Q: How does an antibody grip a surface where charged side chains sit among exposed hydrophobic ones, across both strands and helices? That is the problem posed by this bacterial fluoroacetyl-CoA-specific thioesterase-like domain-containing protein.

The target sequence is: MKIGIKGDTSFTVTKEMLASQDGDDTLEVFSTPTMVLKIERTAALSVLPFMEEGYTMVGVKIDVQHTAATLEGMKVFVHTELIDISENGKFLTFKAEVSNEKGVIGTGTHVRAIVNKKRFMEKLRAAVSEG

The starting antibody Fv is: VH: EVQLVQSGAEVKKPGSSVKVSCKASGYTFNFGTIHWVRQAPGQGLEWIGEIYLKNGETNYNQKFKDRATLTVDKSTSTAYMELSSLRSEDTAVYYCARQTVFVDKGLTIIIWGQGTLVTVSS VL: DIQMTQSPSSVSASVGDRVTITCKASQGIRKALAWYQQKPGKSPKLLIYAVGNKASGVPSRFSDSGSGTDFTLTISSLQPEDFATYFCQQLYSTPYTFGGGTKVEIK

Folding the sequences together gives this model.
């Protein structure tokens, strides 16, 4: 796992990706929640080959500015880069840039935590059961 | 859909240079990575280097570091690999390959050009 | 550099046979491995990326497994179009080295 790992993806904006589909009745434009989802998945997939067996990662923080609108049928490009690994190796920080055919439409940062799958779920189930 | 079309076969003398082009069709040439790989006749594959399309960042196989140069011309959607100080053992088919990720389908896409035969002989 | 040792170098097989190809990395590469198919006179084609992630259009008879240093590609029931040379490539650290290839031939 090294700083500089890049994630790149693209897609065409579909009707299901519009703000009008998220219960917002105002505009038929590419939604911010979908942009957030695409950033998270791009970052996660970019580092997947480098994960140790039995470990996964969970989202901790995402900070995104959606700065321009995009119509259905337009192309969107997502770029992520791993820019920091915490001292204990647990937290991965990514920068993100999202663009359409006209230019940049969003920027942000995203933090993911590396967790042991089994240990995480055992701890969670134990905590929920006590009460 | 992206297709990679490479320049035609070349015959070169030892000590000269070759510049192979790799032209992308389509509107998505500004993201992903272009890798360069060669295959000598009847032999396996050898990674030469890569160039990140967004910003032109390069990484080279150290074997080729002093002889290979990777560049991109975004205005023509064309990547280039230049190899200098050619020797007979550089005779090979040279491939470009573009790597991208489609997150919605969990797929990595690697698309290869058709290859360019470079023959180095006196 | 990480060396990729691929075996066997060739295999003669019949349609319907199960074929297993192995790659061994000289050091741990986690799951950062790709498998390719190459037919004579053609460029390589991606089959599977990062263990278990099949490329679009790759038949279900192709599968792989492994992590760390030992990896396998399996063709569960060989078809006529599967006679080709297969390569692995590690994607863990540069240079992204390839295995020597396995030629699958008609028996």
């Amino acid at each position: 796992m090294k700083i500089g790992i890049k994630g790149d993806t693209s897609f065409t904006v579909t009707k299901e990706m519009l703000a009008s589909q998220d219960g917002d009745d105002t505009l038929e434009v590419f939604s911010t929640p979908t942009m957030v989802l695409k950033i998270e998945r791009t970052a996660a997939l970019s580092v997947l080959p480098f994960m140790e067996e039995g470990y996964t990662m969970v989202g901790v923080k995402i900070d995104v500015q959606h700065t321009a609108a995009t119509l259905e049928g337009m192309k969107v490009f997502v770029h992520t880069e791993l820019i920091d690994i915490s001292e204990n190796g647990k937290f991965l920080t990514f920068k993100a840039e999202v663009s359409n055919e006209k230019g940049v439409i969003g920027t942000g940062t995203h933090v993911r935590a590396i967790v042991n799958k089994k240990r995480f779920m055992e701890k969670l189930r134990a905590a929920v059961s006590e009460g | 859909e992206v297709q990679l079309v490479q320049s035609g076969a070349e015959v070169k003398k030892p000590g000269s240079s070759v510049k192979v082009s790799c032209k992308a069709s389509g509107y998505t040439f500004n993201f992903g990575t272009i890798h360069w790989v060669r295959q000598a006749p009847g032999q396996g594959l050898e990674w030469i280097g890569e160039i990140y399309l967004k910003n032109g960042e390069t990484n080279y196989n150290q074997k080729f570091k002093d002889r290979a140069t990777l560049t991109v011309d975004k205005s023509t959607s064309t990547a280039y690999m230049e190899l200098s100080s050619l020797r007979s053992e550089d005779t090979a088919v040279y491939y470009c390959a573009r790597q991208t990720v489609f997150v919605d389908k969990g797929l990595t896409i690697i698309i290869w050009g058709q290859g360019t035969l470079v023959t180095v002989s006196s | 550099d990480i060396q990729m040792t691929q075996s066997p170098s060739s295999v003669s097989a019949s349609v319907g046979d199960r074929v297993t190809i192995t790659c061994k990395a000289s050091q741990g590469i986690r799951k950062a491995l790709a498998w390719y198919q190459q037919k004579p006179g053609k460029s390589p084609k991606l089959l599977i990326y990062a263990v278990g992630n099949k490329a679009s259009g790759v038949p279900s008879r192709f599968s792989d497994s492994g992590s760390g240093t030992d990896f396998t590609l399996t063709i569960s029931s060989l078809q006529p179009e599967d006679f080709a040379t297969y390569f692995c490539q590690q994607l863990y650290s540069t240079p992204y080295t390839f295995g020597g290839g396995t030629k699958v031939e008609i028996k």

A: All structures and effects here come from prediction rather than measurement, so real binding may differ. Binder residues carry HC or LC for heavy or light chain, target residues have no prefix, and numbering is sequential along each chain.

Q: The first step is HC T28D/F31W/E57L. HC T28 touches F77, HC F31 covers D8, T9, S10 and F77, and HC E57 forms a salt bridge with K6. Is the predicted binder stronger or weaker than the start?

A: Much weaker, with no reliable binding pose. Losing the charge pair with K6 may contribute, but the edits are not separated. The start remains the current lead.

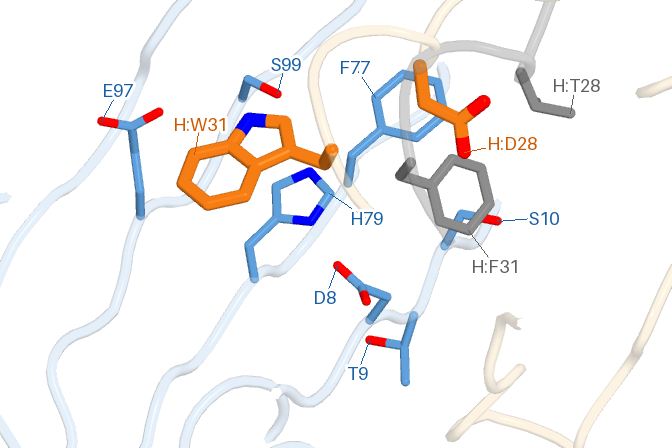
HC F31W/T28D is shown near D8, T9, S10 and F77, with old side chains gray, new ones orange and target residues blue. Each close-up shows one of several predicted models, with close polar atoms joined by dashes; some don't hold up in repeat predictions, and the text doesn't count them.

Q: Next is HC V101L/V103I with LC N53Y. In CDR-H3, HC V101 hydrogen-bonds to D8 and T9 through its backbone and touches L45, while HC V103 meets T9, R41 and T42. LC N53 has no steady partner. Does predicted binding improve or worsen?

A: It improves, and all three edits carry forward. HC L101 keeps the D8 bond and fits against G7, T9, L45 and S46, while LC Y53 reaches L48. This packing may outweigh HC I103 pulling away and HC D104 trading its K38 salt bridge for contact with F11.

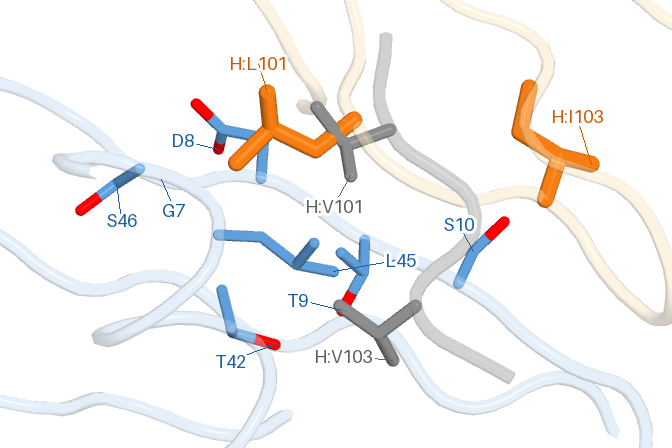
HC V101L/V103I is shown with G7, D8, T9, L45 and S46.

Q: Take HC F31Y with LC R30Y/Y53N. HC F31 covers D8 through S10 and F77, LC R30 touches F50 and pairs with E52, and LC Y53 meets L48. Is this predicted to strengthen or weaken binding?

A: To weaken it greatly. HC Y31 loses T9 and S10, LC Y30 keeps its neighbors without the salt bridge, and LC N53 only grazes L48. These losses may add up.

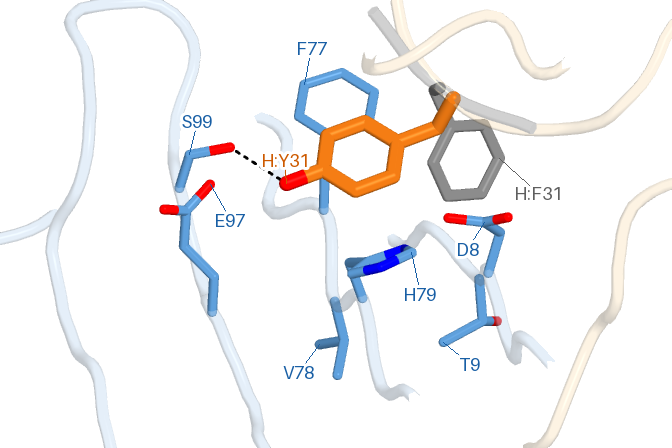
HC F31Y is shown with D8, T9, F77 and H79.

Q: Tell me whether HC E57W/D104Q with LC R30K affects binding. HC E57 pairs with K6, HC D104 touches F11 and bonds to the S10 backbone, and LC R30 pairs with E52.

A: It seems to: predicted binding weakens sharply, and no dependable pose emerges. As in the first step, the acid facing K6 is gone, making it a suspect.

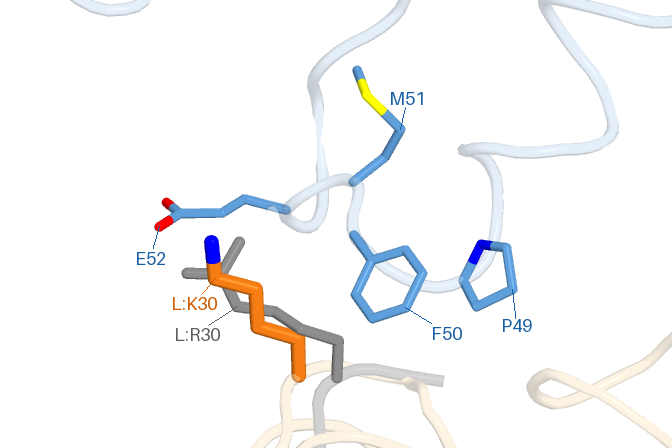
LC R30K is shown with P49, F50, M51 and E52.

Q: HC F31H/K54V with LC R30Y replaces the phenyl ring over D8 through S10, the lysine paired with E97 and the arginine paired with E52. Should I expect a stronger binder or a weaker one?

A: A far weaker one is predicted. HC H31 shifts from T9 and S10 toward V78 and H79, HC V54 keeps only H79, and both salt bridges vanish. Any of these could matter.

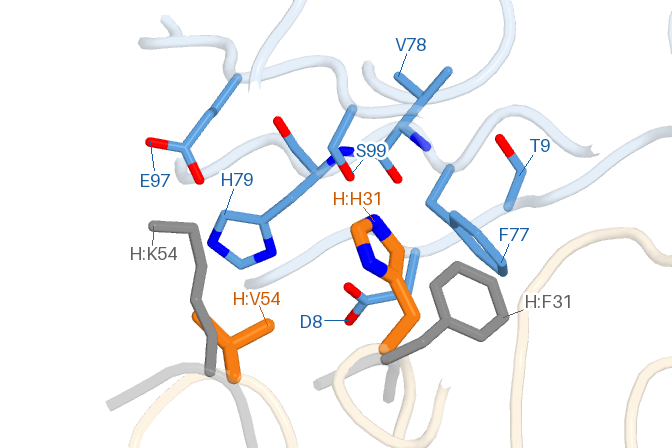
HC F31H/K54V is shown with D8, F77, H79 and E97.

Q: HC I103 only brushes S10. Does HC I103V alone improve or worsen predicted binding?

A: Neither; it looks neutral, so the current lead keeps isoleucine. Valine settles against T9, K38 and R41 while HC D104 leaves F11, perhaps an even trade.

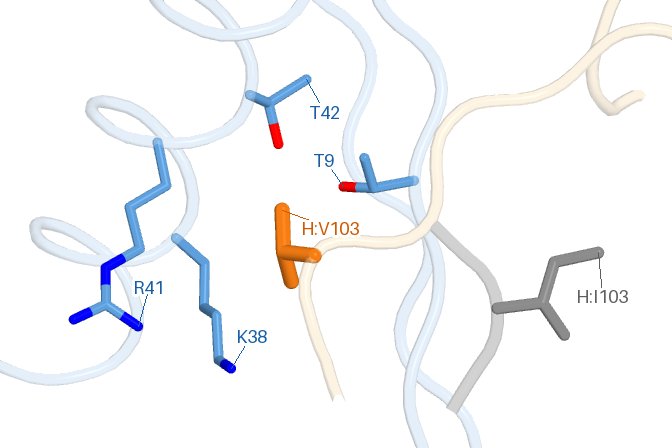
HC I103V is shown with T9, K38, R41 and T42, with the old binder laid onto the new pose.

Q: Consider HC K54L/I103M/D104I. HC K54 meets H79 and E97, HC I103 brushes S10, and HC D104 contacts S10 and F11. Is binding predicted to strengthen or weaken?

A: To weaken severely, with no trustworthy placement of the antibody. Replacing two charges with hydrocarbon may suit this polar surface poorly, though methionine could also contribute.

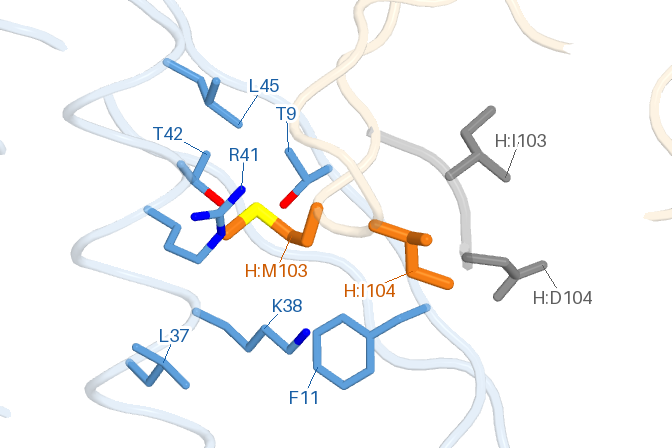
HC I103M/D104I is shown with T9, F11, K38 and R41, with the variant laid onto the earlier design's pose.

Q: Tell me whether HC E57W alone matters. It replaces the CDR-H2 glutamate paired with K6.

A: It seems to: predicted binding falls steeply and the pose becomes uncertain. Both leucine and tryptophan lack the charge that complements K6, which suggests the salt bridge matters, although tryptophan's bulk may hurt too.

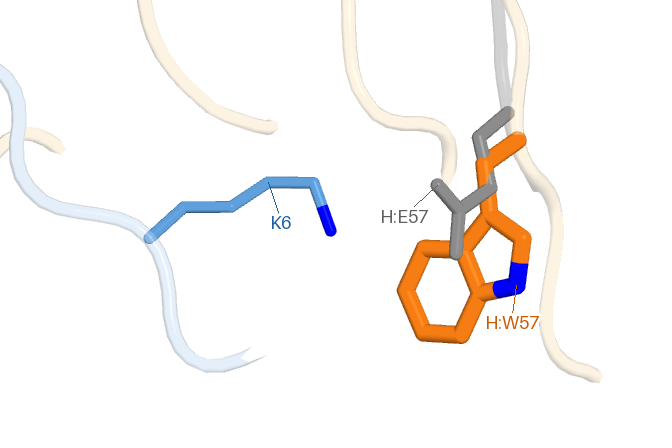
HC E57W is shown with K6.

Q: What about LC I29T/R30H/L91K? LC I29 and LC L91 graze P49 and F50 respectively, while LC R30 engages F50 and E52. Is the modelled binder stronger or weaker?

A: Weaker. LC H30 keeps F50 but loses E52, and the other two remain marginal. Elsewhere, HC I103 gains T9, K38 and R41, while HC T28 leaves F77 and HC D104 leaves F11. A lysine near hydrophobic F50 may be costly, but no cause is isolated.

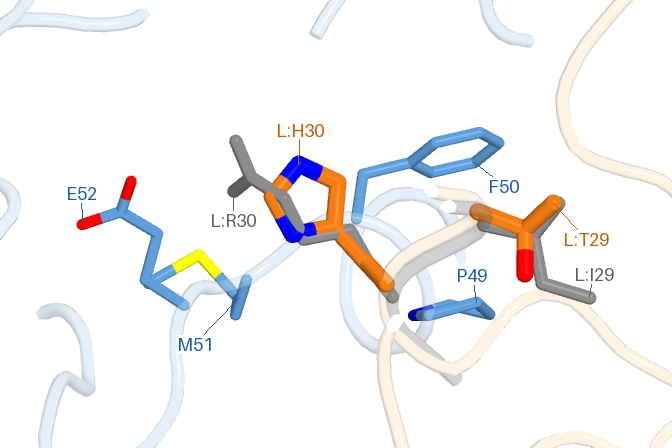
LC R30H/I29T is shown with P49, F50, M51 and E52.

Q: Now HC G32H/Y52W with LC A32L. HC Y52 lies against K6 and hydrogen-bonds to D8 and H79. HC G32 skims D8, and LC A32 skims P49 and F50. Does predicted binding improve or worsen?

A: It worsens greatly, leaving no credible pose. All three residues grow, so crowding is plausible, as is a cost from losing the tyrosine hydroxyl.

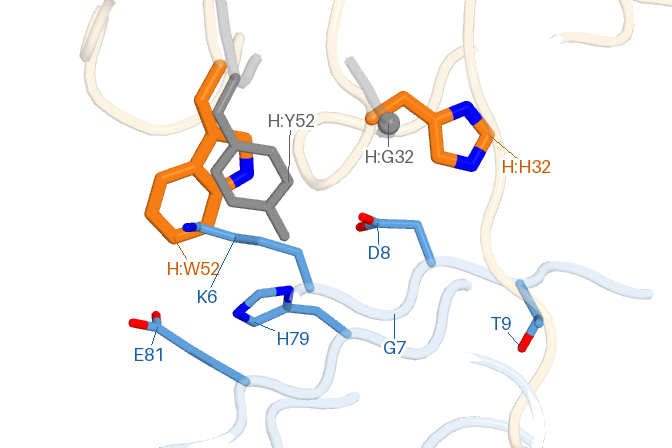
HC Y52W/G32H is shown with K6, D8 and H79, with the variant laid onto the earlier design's pose.

Q: Then comes HC N30S/F31L/I103V. HC N30 has no steady contact, HC F31 covers D8 through S10 and F77, and HC I103 brushes S10. Is this predicted to strengthen or weaken binding?

A: To strengthen it, and this becomes the current lead. HC L31 holds D8 through S10 without F77, HC S30 stays free, and HC V103 meets T9, R41 and T42. HC D104 leaves F11 and pairs with K38 and R41. Since HC I103V alone looks neutral, the CDR-H1 edits probably contribute.

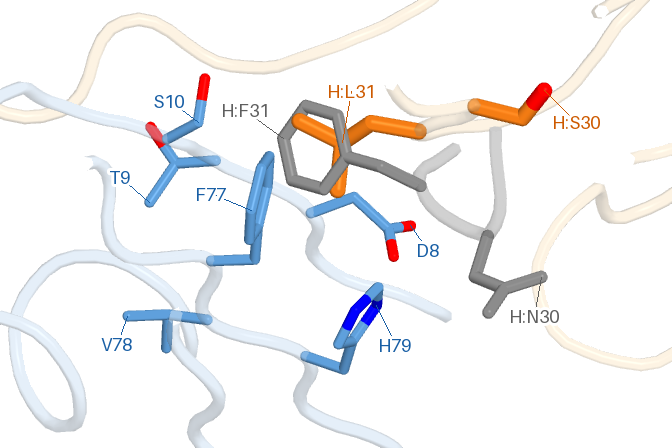
HC F31L/N30S is shown with D8, T9, S10 and F77.

Q: Tell me whether HC Y52F with LC Y49V/L91Y affects binding. HC Y52 touches K6 and hydrogen-bonds to D8, framework residue LC Y49 rests on P49, and LC L91 grazes F50.

A: It seems to: modelled binding is much weaker, with no settled pose. Both replacements of HC Y52 remove its hydroxyl, hinting that the D8 bond matters, but neither comes alone.

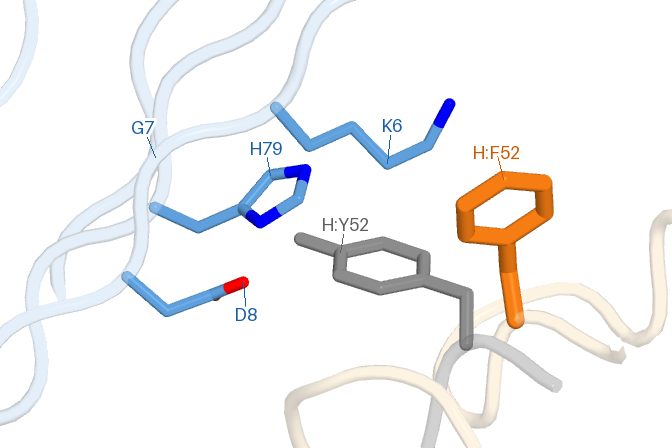
HC Y52F is shown with K6, G7, D8 and H79.

Q: In HC L31F/T100L/D104S, the old leucine covers D8 through S10, the threonine skims D8, and the aspartate pairs with K38 and R41. Is the predicted binder stronger or weaker?

A: Far weaker. HC L100 rests against D8, but HC F31 turns to F77 and H79, and HC S104 has no steady partner. The lost salt bridges and strand contacts are likely contributors.

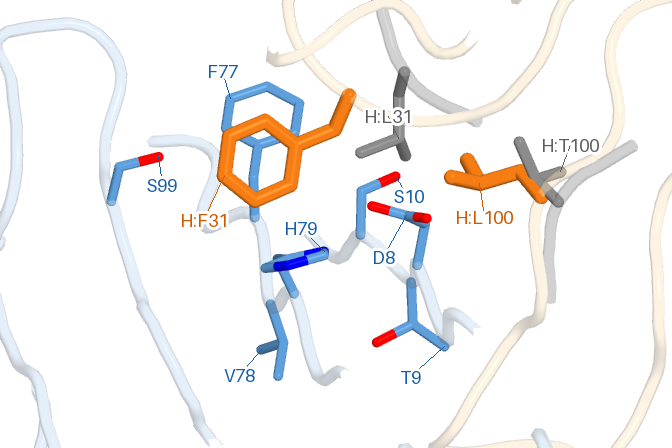
HC L31F/T100L is shown with D8, T9, S10, F77 and H79.

Q: HC F102 makes only glancing contact with T9 and L45. Does HC F102D improve or worsen predicted binding?

A: It improves it greatly and joins the current lead. The contacts do not explain why: aspartate is just as peripheral, and LC K31 loses its packing against P49. Removing an underused hydrophobic ring, or adding negative charge to the loop facing K38 and R41, might help.

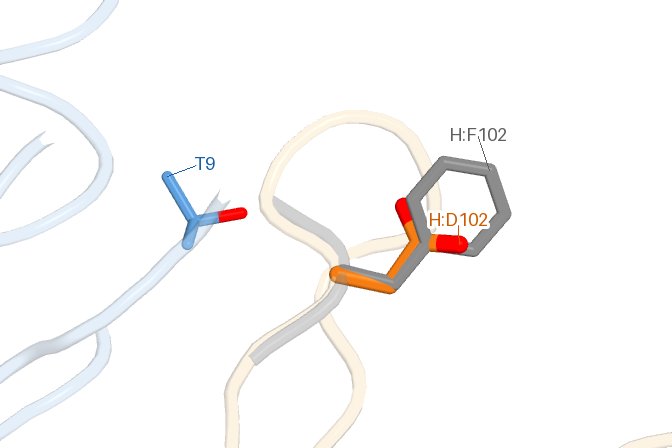
HC F102D is shown with T9.

Q: LC K31 bonds backbone to backbone with P49 and pairs with E53. Is LC K31W predicted to strengthen or weaken binding?

A: Neither; predicted binding stays about the same, and lysine stays. Tryptophan keeps the backbone bond, lies against P49 and E53, and hydrogen-bonds to the M51 backbone. That may offset losing the salt bridge and the packing of LC A32 against P49.

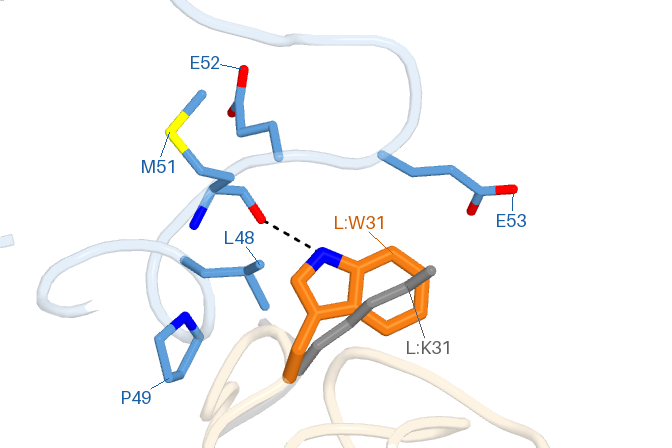
LC K31W is shown with P49, M51 and E53.

Q: Tell me whether LC R30K/K31Y/Y92W affects binding. LC R30 engages F50 and E52, LC K31 engages P49 and E53, and LC Y92 rests on F50.

A: It doesn't appear to in the prediction, so the current lead stands. LC K30 touches F50 and E52 without a salt bridge, LC Y31 keeps the backbone bond and meets P49, M51 and E53, and LC W92 retains F50. HC L31 also gains F77. Packing may compensate for the lost charge pairs.

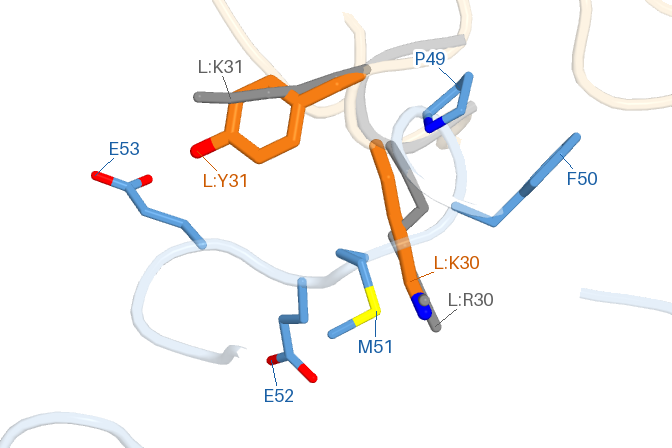
LC R30K/K31Y is shown with P49, F50, M51, E52 and E53.

Q: Which design comes out best overall?

A: The one carrying HC N30S/F31L/V101L/F102D and LC N53Y, with HC V103 as in the start. It has a confidently modelled interface and is predicted to bind far better than the starting design.

Its sequence is: VH: EVQLVQSGAEVKKPGSSVKVSCKASGYTFSLGTIHWVRQAPGQGLEWIGEIYLKNGETNYNQKFKDRATLTVDKSTSTAYMELSSLRSEDTAVYYCARQTLDVDKGLTIIIWGQGTLVTVSS VL: DIQMTQSPSSVSASVGDRVTITCKASQGIRKALAWYQQKPGKSPKLLIYAVGYKASGVPSRFSDSGSGTDFTLTISSLQPEDFATYFCQQLYSTPYTFGGGTKVEIK

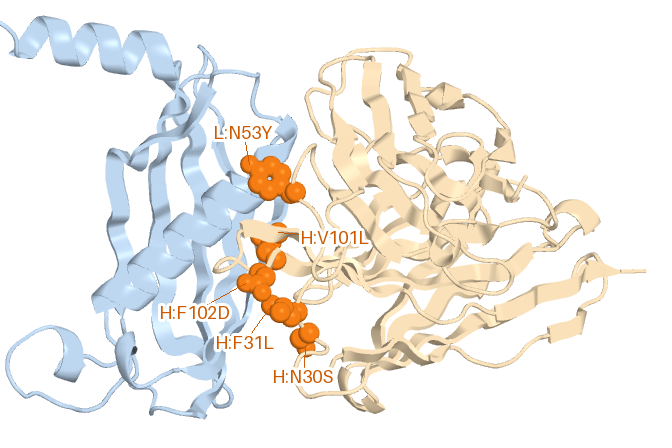
The whole final complex is shown with the target pale blue, the binder pale orange and side chains that differ from the start as orange spheres.

Q: What does this target want from a binder?

A: Along the strands, the predictions favor an acid at HC 57 facing K6. With less direct support, they favor tyrosine at HC 52 bonding to D8, lysine at HC 54 facing E97, and leucine at HC 31 over D8 through S10.

In CDR-H3, they favor leucine at HC 101, bonding through its backbone to D8 and reaching L45, and valine or isoleucine at HC 103. Aspartate suits HC 104, opposite K38 and R41, and HC 102, where it gives the only gain traced to a single edit.

The light chain covers L48, P49 and F50 with aromatic residues at LC 53, LC 49 and LC 92, while its salt bridges to E52 and E53 look replaceable. The predictions argue against tryptophan at HC 57 and, from combined edits only, against removing the charges at HC 54 and HC 104, dropping the HC Y52 hydroxyl, or choosing a ring over leucine at HC 31.